# Designing a nanobody against a DUF1844 domain-containing protein

Target, a DUF1844 domain-containing protein from Caldimicrobium sp.: MVFFVRARYYFSYAESLLKEVQSGTRPLTPSLALDIFSLGLKAIYALEVAKPEEQKPSLEELVQRVSASVSPGLKRLIFELKEELKGLSSEDIAQKQAIIIEKLSEYLMLIKEELKPIL

Starting nanobody (VHH), numbered sequentially along the chain: QVQLAETGGGLVQPGGARTLSCAASESIDSFILMGWYRQAPGKPRELVAEIAPDGETDYGDSLKGRFTISRDNAANTVNLQMNNLAPEDTALYYCNADKDGSFDFDYYWGQGTQVTVSS

All structures and binding effects described here are computed predictions, not laboratory measurements.

## 1. Swaps at 32, 98 and 106

The first variant changes binder Ile32 to Tyr, Asp98 to Asn and Asp106 to Tyr. It is inferior by the score to the starting design, which remains the reference, the design each new variant is built on and compared with.

In the reference, Ile32 in CDR1 rests against target Tyr9 and Tyr10. In CDR3, Asp98 forms a salt bridge with target Arg6 and a hydrogen bond with Tyr10, while Asp106 pairs with target Lys56. The variant has no reliable pose. Removing two acids that face basic residues is a plausible cause, though the bulkier side chain at 32 may contribute.

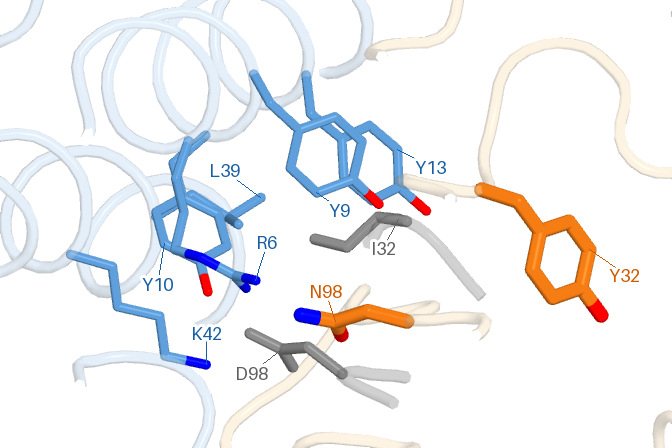
Asp98 to Asn and Ile32 to Tyr near target Arg6, Tyr9 and Tyr10, with old side chains gray, new ones orange and target residues blue. Here and below, any dashes link polar atoms that lie close in one sampled model; the text follows the consensus of the predictions, so the two can differ.

## 2. Swaps at 98 and 102

Changing Asp98 to Glu and Ser102 to Gly, both in CDR3, leaves the score about level, and the reference stands.

Glutamate keeps the charge of aspartate and its bonds to target Arg6 and Tyr10. Ser102 only grazes target Asp35, whereas Gly102 makes a backbone hydrogen bond to target Lys42. Elsewhere, binder Asp106 loses its salt bridge, so gains and losses may cancel.

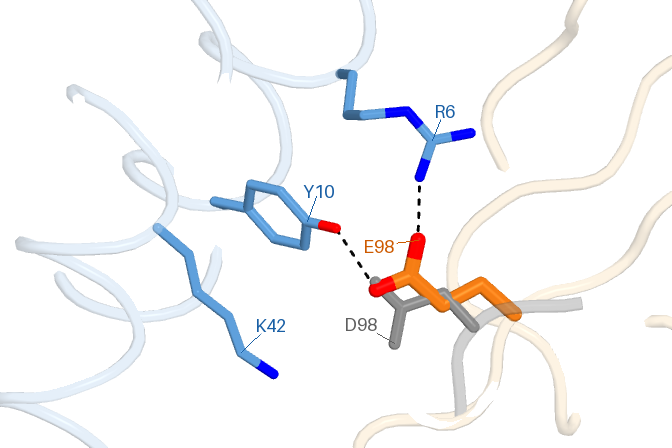
Asp98 to Glu with target Arg6, Tyr10 and Lys42.

## 3. Swaps at 52 and 53

With Ala52 to Tyr and Pro53 to Ser in CDR2, the variant is inferior by the score and is set aside.

Ala52 lies just within reach of target Val5 and Tyr9, and Pro53 sits against Tyr9. No dependable pose emerges after the swaps. Tyrosine may be too large for the space, or serine may loosen a loop that proline stiffens.

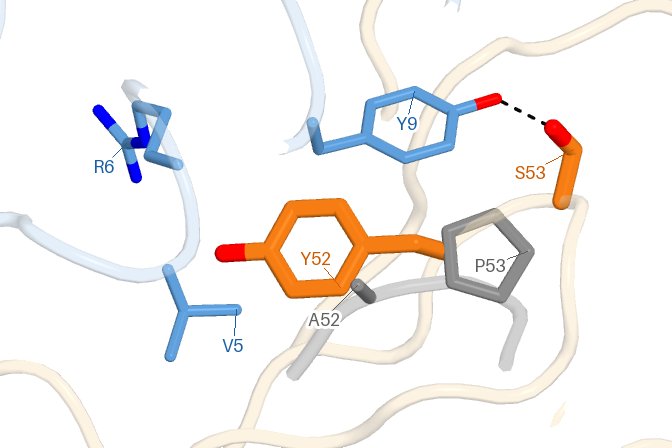
Ala52 to Tyr and Pro53 to Ser beside target Val5, Arg6 and Tyr9.

## 4. Swaps at 58, 98 and 101

This variant combines Asp58 to Glu, Asp98 to Glu and Gly101 to Asp. The score is essentially unchanged, so the reference stays.

Asp58 in CDR2 hydrogen-bonds to the backbone of target Phe4 and Val5. Glu58 preserves both bonds and adds packing against target Phe3 and Phe4. Glu98 holds target Tyr10 but trades its Arg6 salt bridge for one with Lys42, and Asp101 finds no lasting partner. Both longer acids appear to be tolerated.

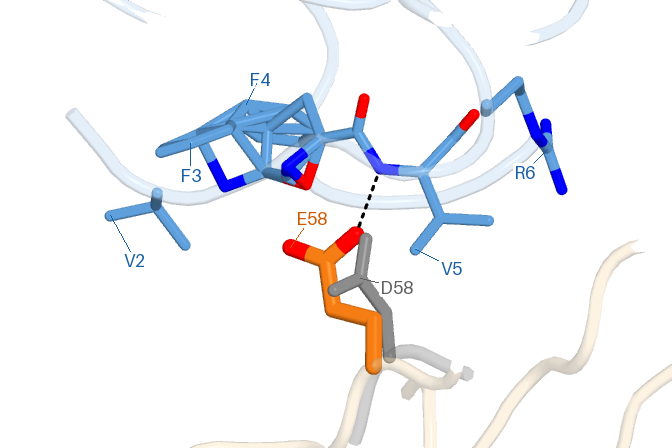
Asp58 to Glu beside target Phe3, Phe4 and Val5.

## 5. A swap at 58

On its own, Asp58 to Leu is inferior by the score and is not kept.

The variant cannot be placed on the target with confidence. Leucine resembles aspartate in shape, but its side chain cannot accept hydrogen bonds from the backbone of target Phe4 and Val5. Although the surrounding side chains are hydrophobic, this position seems to need a polar tip.

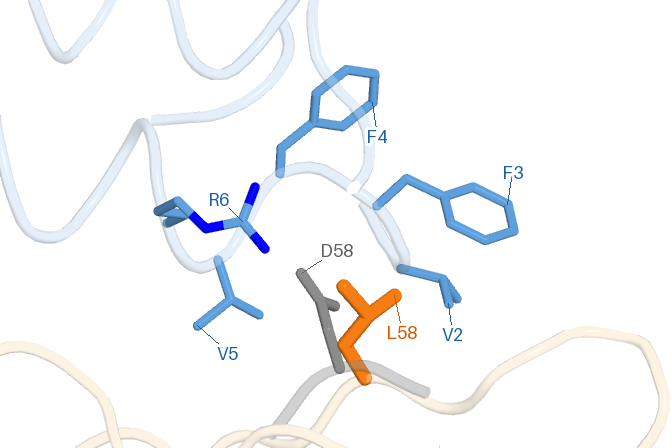
Asp58 to Leu near target Phe3, Phe4 and Val5.

## 6. Swaps at 56 and 103

Glu56 to Phe in CDR2 and Phe103 to Lys in CDR3 give a variant on a par with the reference, which is retained.

Phe56 gives up the salt bridge to target Arg8 and merely brushes Val5. Lys103 has only glancing contacts, where Phe103 packs against target Leu34 and makes a backbone hydrogen bond to Asp35. These losses do not explain the level score, though they suggest neither original side chain is indispensable.

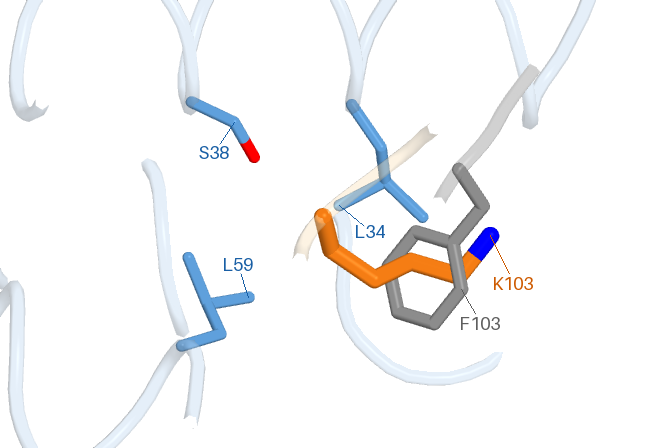
Phe103 to Lys near target Leu34, Ser38 and Leu59, with the old binder laid onto the new pose.

## 7. Swaps at 98 and 105

Next, Asp98 to Phe is paired with Phe105 to Asp. By the score the variant is inferior, and both swaps are dropped.

No trustworthy pose is found. Phe98 cannot form the salt bridge to target Arg6, and Asp105 lacks the ring that lies against target Lys42, Lys56 and Leu62. Lysines have long hydrocarbon stems, so an aromatic neighbor can suit them despite their charge. Either swap could be responsible.

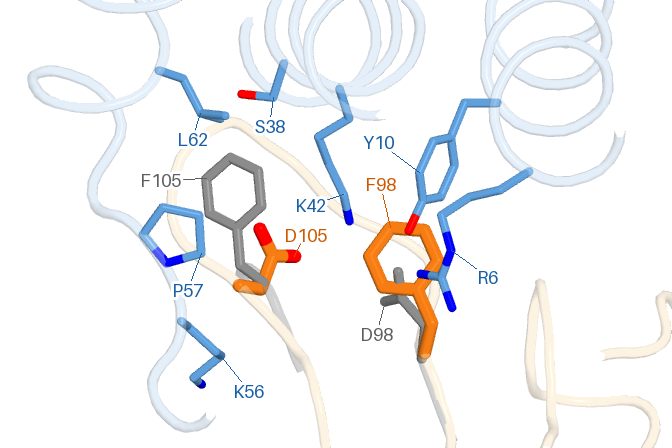
Phe105 to Asp and Asp98 to Phe near target Arg6, Tyr10, Lys42 and Leu62, with the variant laid onto the earlier design's pose.

## 8. Swaps at 32 and 98

Ile32 to Met together with Asp98 to Glu is superior by the score, and this variant becomes the reference.

Flexible Met32 keeps the contacts with target Tyr9 and Tyr10 and extends to Tyr13. Glu98 now bridges both target Arg6 and Lys42 while still bonding to Tyr10. Since Glu98 also appears in two level variants, Met32 or the pairing may make the difference, but neither swap is tested alone.

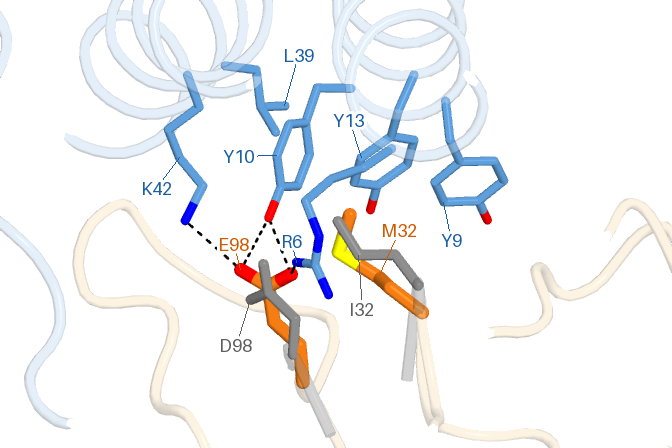
Asp98 to Glu and Ile32 to Met among target Arg6, Tyr9, Tyr10, Tyr13 and Lys42.

## 9. Swaps at 103 and 104

Two neighbors in CDR3 change, Phe103 to Val and Asp104 to Glu. The result is superior by the score, and both are carried forward.

Val103 maintains packing against target Leu34 and Leu59 with a smaller side chain, though the backbone bond to Asp35 goes. Asp104 has a salt bridge and a backbone bond to target Lys56, while Glu104 bonds through its backbone to Lys42 instead. Binder Phe105 gains contact with target Tyr45. The loop may be seated more snugly overall.

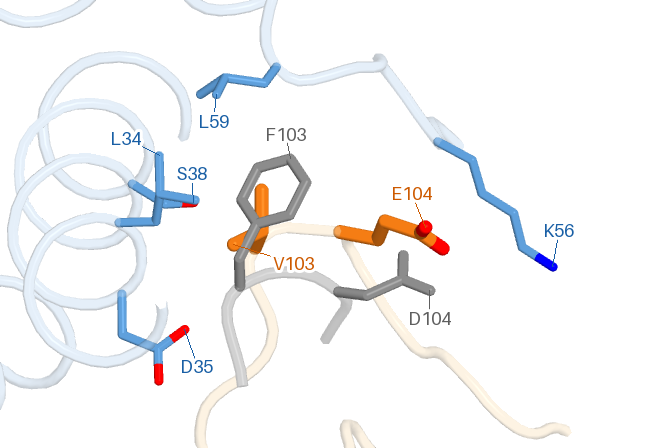
Phe103 to Val and Asp104 to Glu near target Leu34, Asp35, Lys56 and Leu59.

## 10. Swaps at 58 and 107

Asp58 to Tyr with Tyr107 to Thr is far inferior by the score, leaving the reference in place.

The variant lacks a credible pose. As with leucine, position 58 loses the carboxylate that holds the backbone of target Phe4 and Val5. In CDR3, threonine is probably too short to replace Tyr107, which bonds to the backbone of target Pro52 and packs against Glu53. The two effects cannot be separated.

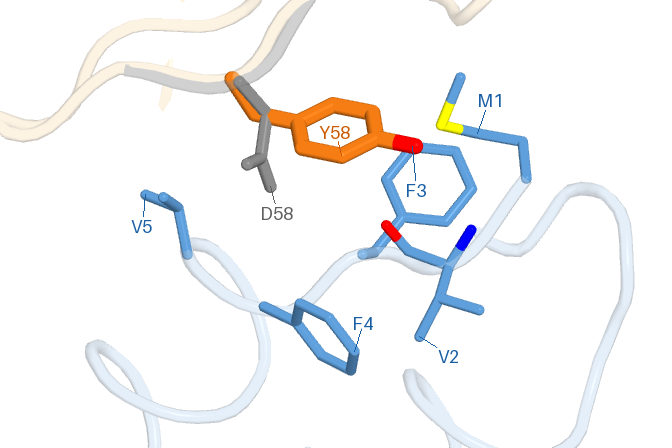
Asp58 to Tyr near target Phe3, Phe4 and Val5, with the variant laid onto the earlier design's pose.

## 11. Swaps at 32, 56 and 105

Here the swaps are Met32 to Gln, Glu56 to Trp and Phe105 to Glu. The variant is inferior by the score and is discarded.

The binder shifts on the target. Gln32 retains only Tyr9 of the three target tyrosines, and Trp56 leans on target Arg8 without a salt bridge. Phe105 nestles among target Lys42, Tyr45, Lys56, Pro57 and Leu62, but Glu105 scarcely reaches Lys56. Lost nonpolar packing at 32 and 105 is a likely cost.

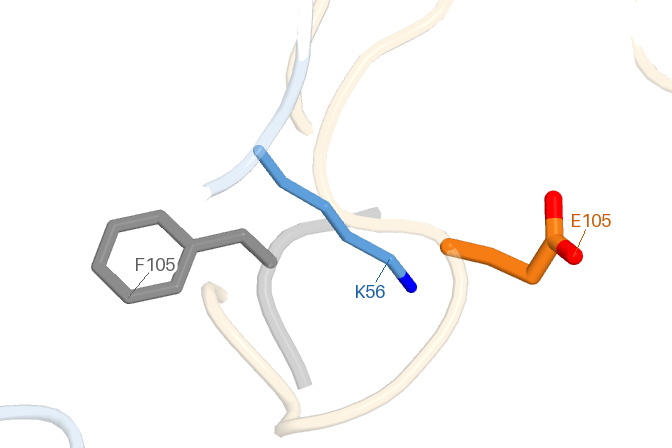
Phe105 to Glu near target Lys56, with the old binder laid onto the new pose.

## 12. A swap at 100

The single CDR3 swap Asp100 to Thr proves superior by the score and sets a new reference.

Asp100 hydrogen-bonds to target Tyr13, whereas Thr100 packs against Tyr9. Binder Phe31 picks up Tyr13, and binder Val103 gains contacts with target Asp35 and Ser38. However, Met32 loses two of its tyrosines and Glu98 loses target Lys42. This mixed exchange offers no clear reason for the gain.

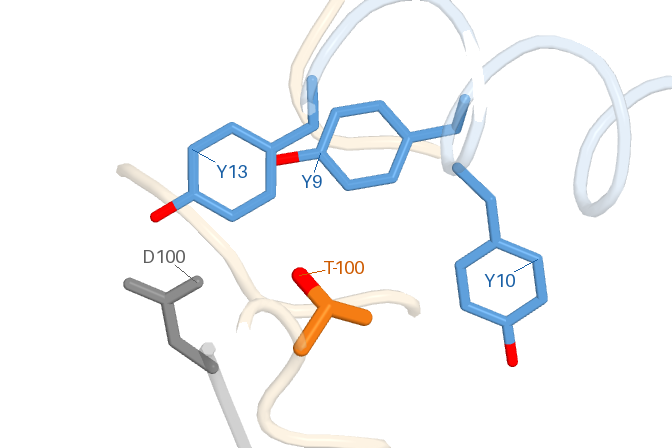
Asp100 to Thr beside target Tyr9, Tyr10 and Tyr13.

## 13. Swaps at 102 and 105

Combining Ser102 to Asp with Phe105 to Glu yields a variant far inferior by the score, and the reference holds.

Ser102 makes a backbone hydrogen bond to target Lys42, which Asp102 loses. Glu105 exchanges all the packing of the phenyl ring for a backbone bond to target Lys56. Every variant with an acid at 105 scores below its reference, suggesting a need for nonpolar bulk, though each carries other swaps too.

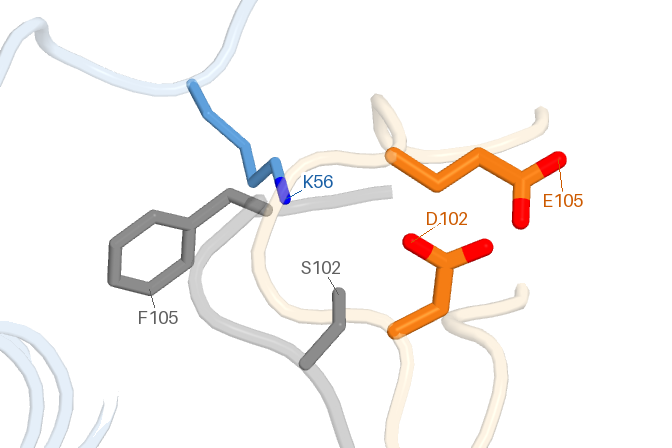
Phe105 to Glu and Ser102 to Asp near target Lys56, with the old binder laid onto the new pose.

## 14. Swaps at 58 and 102

By the score, Asp58 to Glu with Ser102 to Pro is inferior by a wide margin, so the reference is unchanged.

Glu58 again keeps the bonds to target Phe4 and Val5 and reaches Phe3, and Pro102 retains the backbone bond to target Lys42. These contacts do not account for the drop. Because Glu58 is tolerated in variant 4, suspicion falls on proline, whose ring restricts the backbone of CDR3.

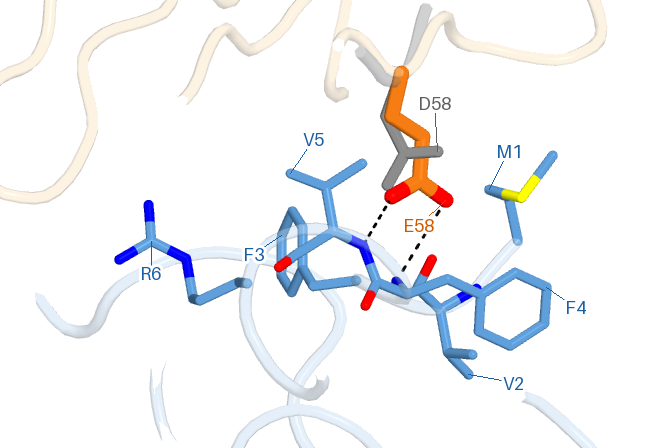
Asp58 to Glu alongside target Phe3, Phe4 and Val5.

## 15. A swap at 53

Pro53 to Arg, made alone, is far inferior by the score and is not adopted.

Arg53 still packs against target Tyr9 and adds a hydrogen bond to it. Around it, binder Leu33 loses target Tyr9 and Tyr10 as Met32 regains them, and binder Phe31 loses Tyr13. The long arginine may unsettle the neighboring CDR1 packing, at a cost that one extra bond does not repay.

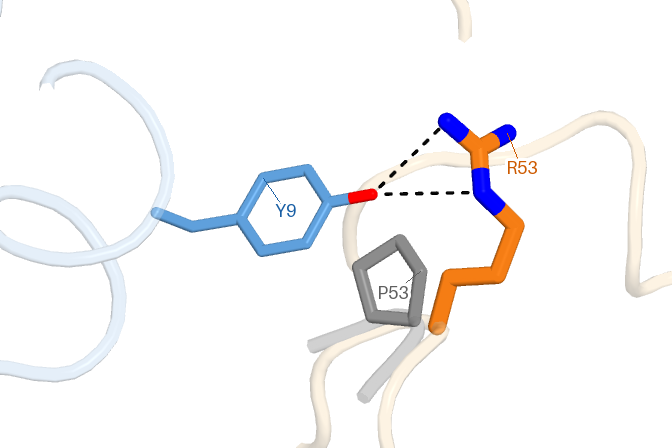
Pro53 to Arg against target Tyr9.

## 16. Swaps at 33, 53 and 58

This variant joins Leu33 to Phe, Pro53 to Arg and Asp58 to Glu. It is superior by the score and takes over as the reference.

Phe33 in CDR1 covers target Arg6, Tyr9 and Tyr10, as leucine does, and adds Val5. Arg53 bonds to target Tyr9, Glu58 keeps its hold on the target backbone, and Met32 touches all three tyrosines. The larger ring may sustain packing that Leu33 loses alongside Arg53, but Glu58 could share the credit. A swap that scores poorly alone can thus belong to a favorable combination.

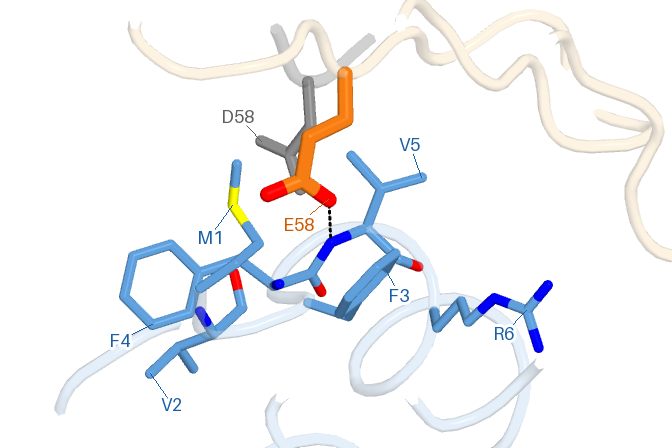
Asp58 to Glu with target Phe3, Phe4, Val5 and Arg6.

## 17. A swap at 102

Ser102 to Pro, now by itself, is far inferior by the score, and serine stays.

The backbone hydrogen bond from position 102 to target Lys42 disappears, as does the one from binder Val103. Since Pro102 keeps its bond in variant 14 and also scores poorly there, an unsuitable loop shape is a likelier explanation than that lost bond.

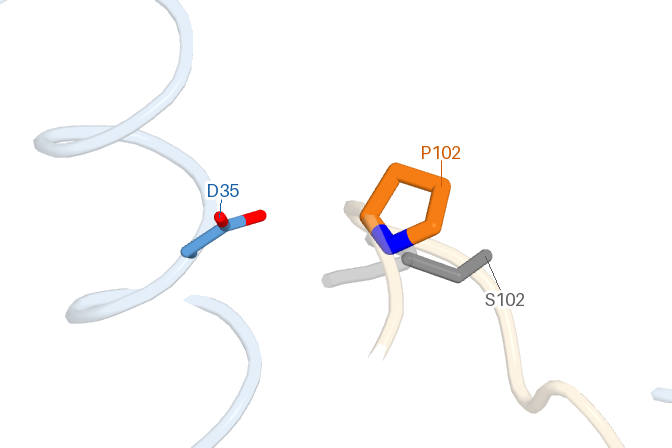
Ser102 to Pro near target Asp35.

## 18. Swaps at 57 and 100

Thr57 to Ser in CDR2 is combined with Thr100 to Asp. The variant is superior by the score and replaces the reference.

Position 57 only skims target Val5 with either side chain. Thr100 is by now only lightly in touch with target Tyr13, and Asp100 restores a hydrogen bond and packing there. This reverses variant 12, suggesting that the preference at 100 depends on its neighbors, although Ser57 may also contribute.

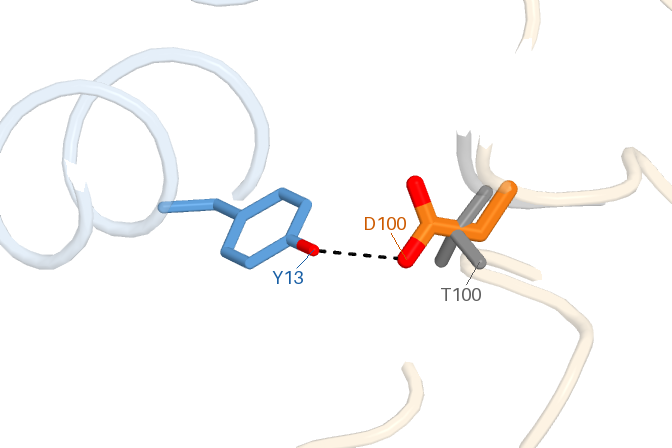
Thr100 to Asp beside target Tyr13.

## What this target wants from a binder

Variant 18 is the best design overall, far superior to the start by the score and with a confidently predicted interface. It carries Met32, Phe33, Arg53, Ser57, Glu58, Glu98, Val103 and Glu104.

Final sequence: QVQLAETGGGLVQPGGARTLSCAASESIDSFMFMGWYRQAPGKPRELVAEIARDGESEYGDSLKGRFTISRDNAANTVNLQMNNLAPEDTALYYCNAEKDGSVEFDYYWGQGTQVTVSS

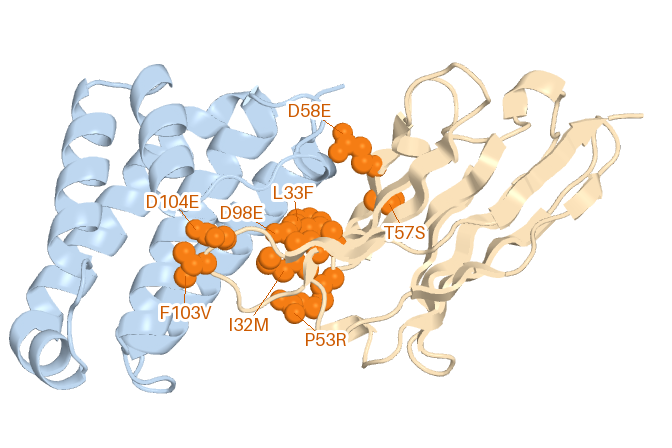
The final complex, with the target pale blue, the binder pale orange and side chains that differ from the start as orange spheres.

The predictions favor acids at two binder positions. At 58, Asp or Glu accepts hydrogen bonds from the backbone of target Phe4 and Val5. At 98, Glu spans target Arg6 and Lys42 and bonds to Tyr10. Binder Glu50 also pairs with target Arg6, but is never varied.

They also favor broad nonpolar cover for target Tyr9, Tyr10 and Tyr13, supplied by binder Met32 and Phe33, with Arg53 and Asp100 adding hydrogen bonds that appear useful only in the right surroundings. Further along CDR3, a compact Val103 suffices against target Leu34 and Leu59, Phe105 packs among target Lys42, Tyr45, Pro57 and Leu62, and Tyr107 bonds to the backbone of target Pro52.

The predictions disfavor Leu at 58, Pro at 102 and Arg53 without its accompanying swaps. On evidence from combined swaps alone, they also argue against Tyr at 58, an uncharged residue at 98 and an acid at 105, even with target lysines close by.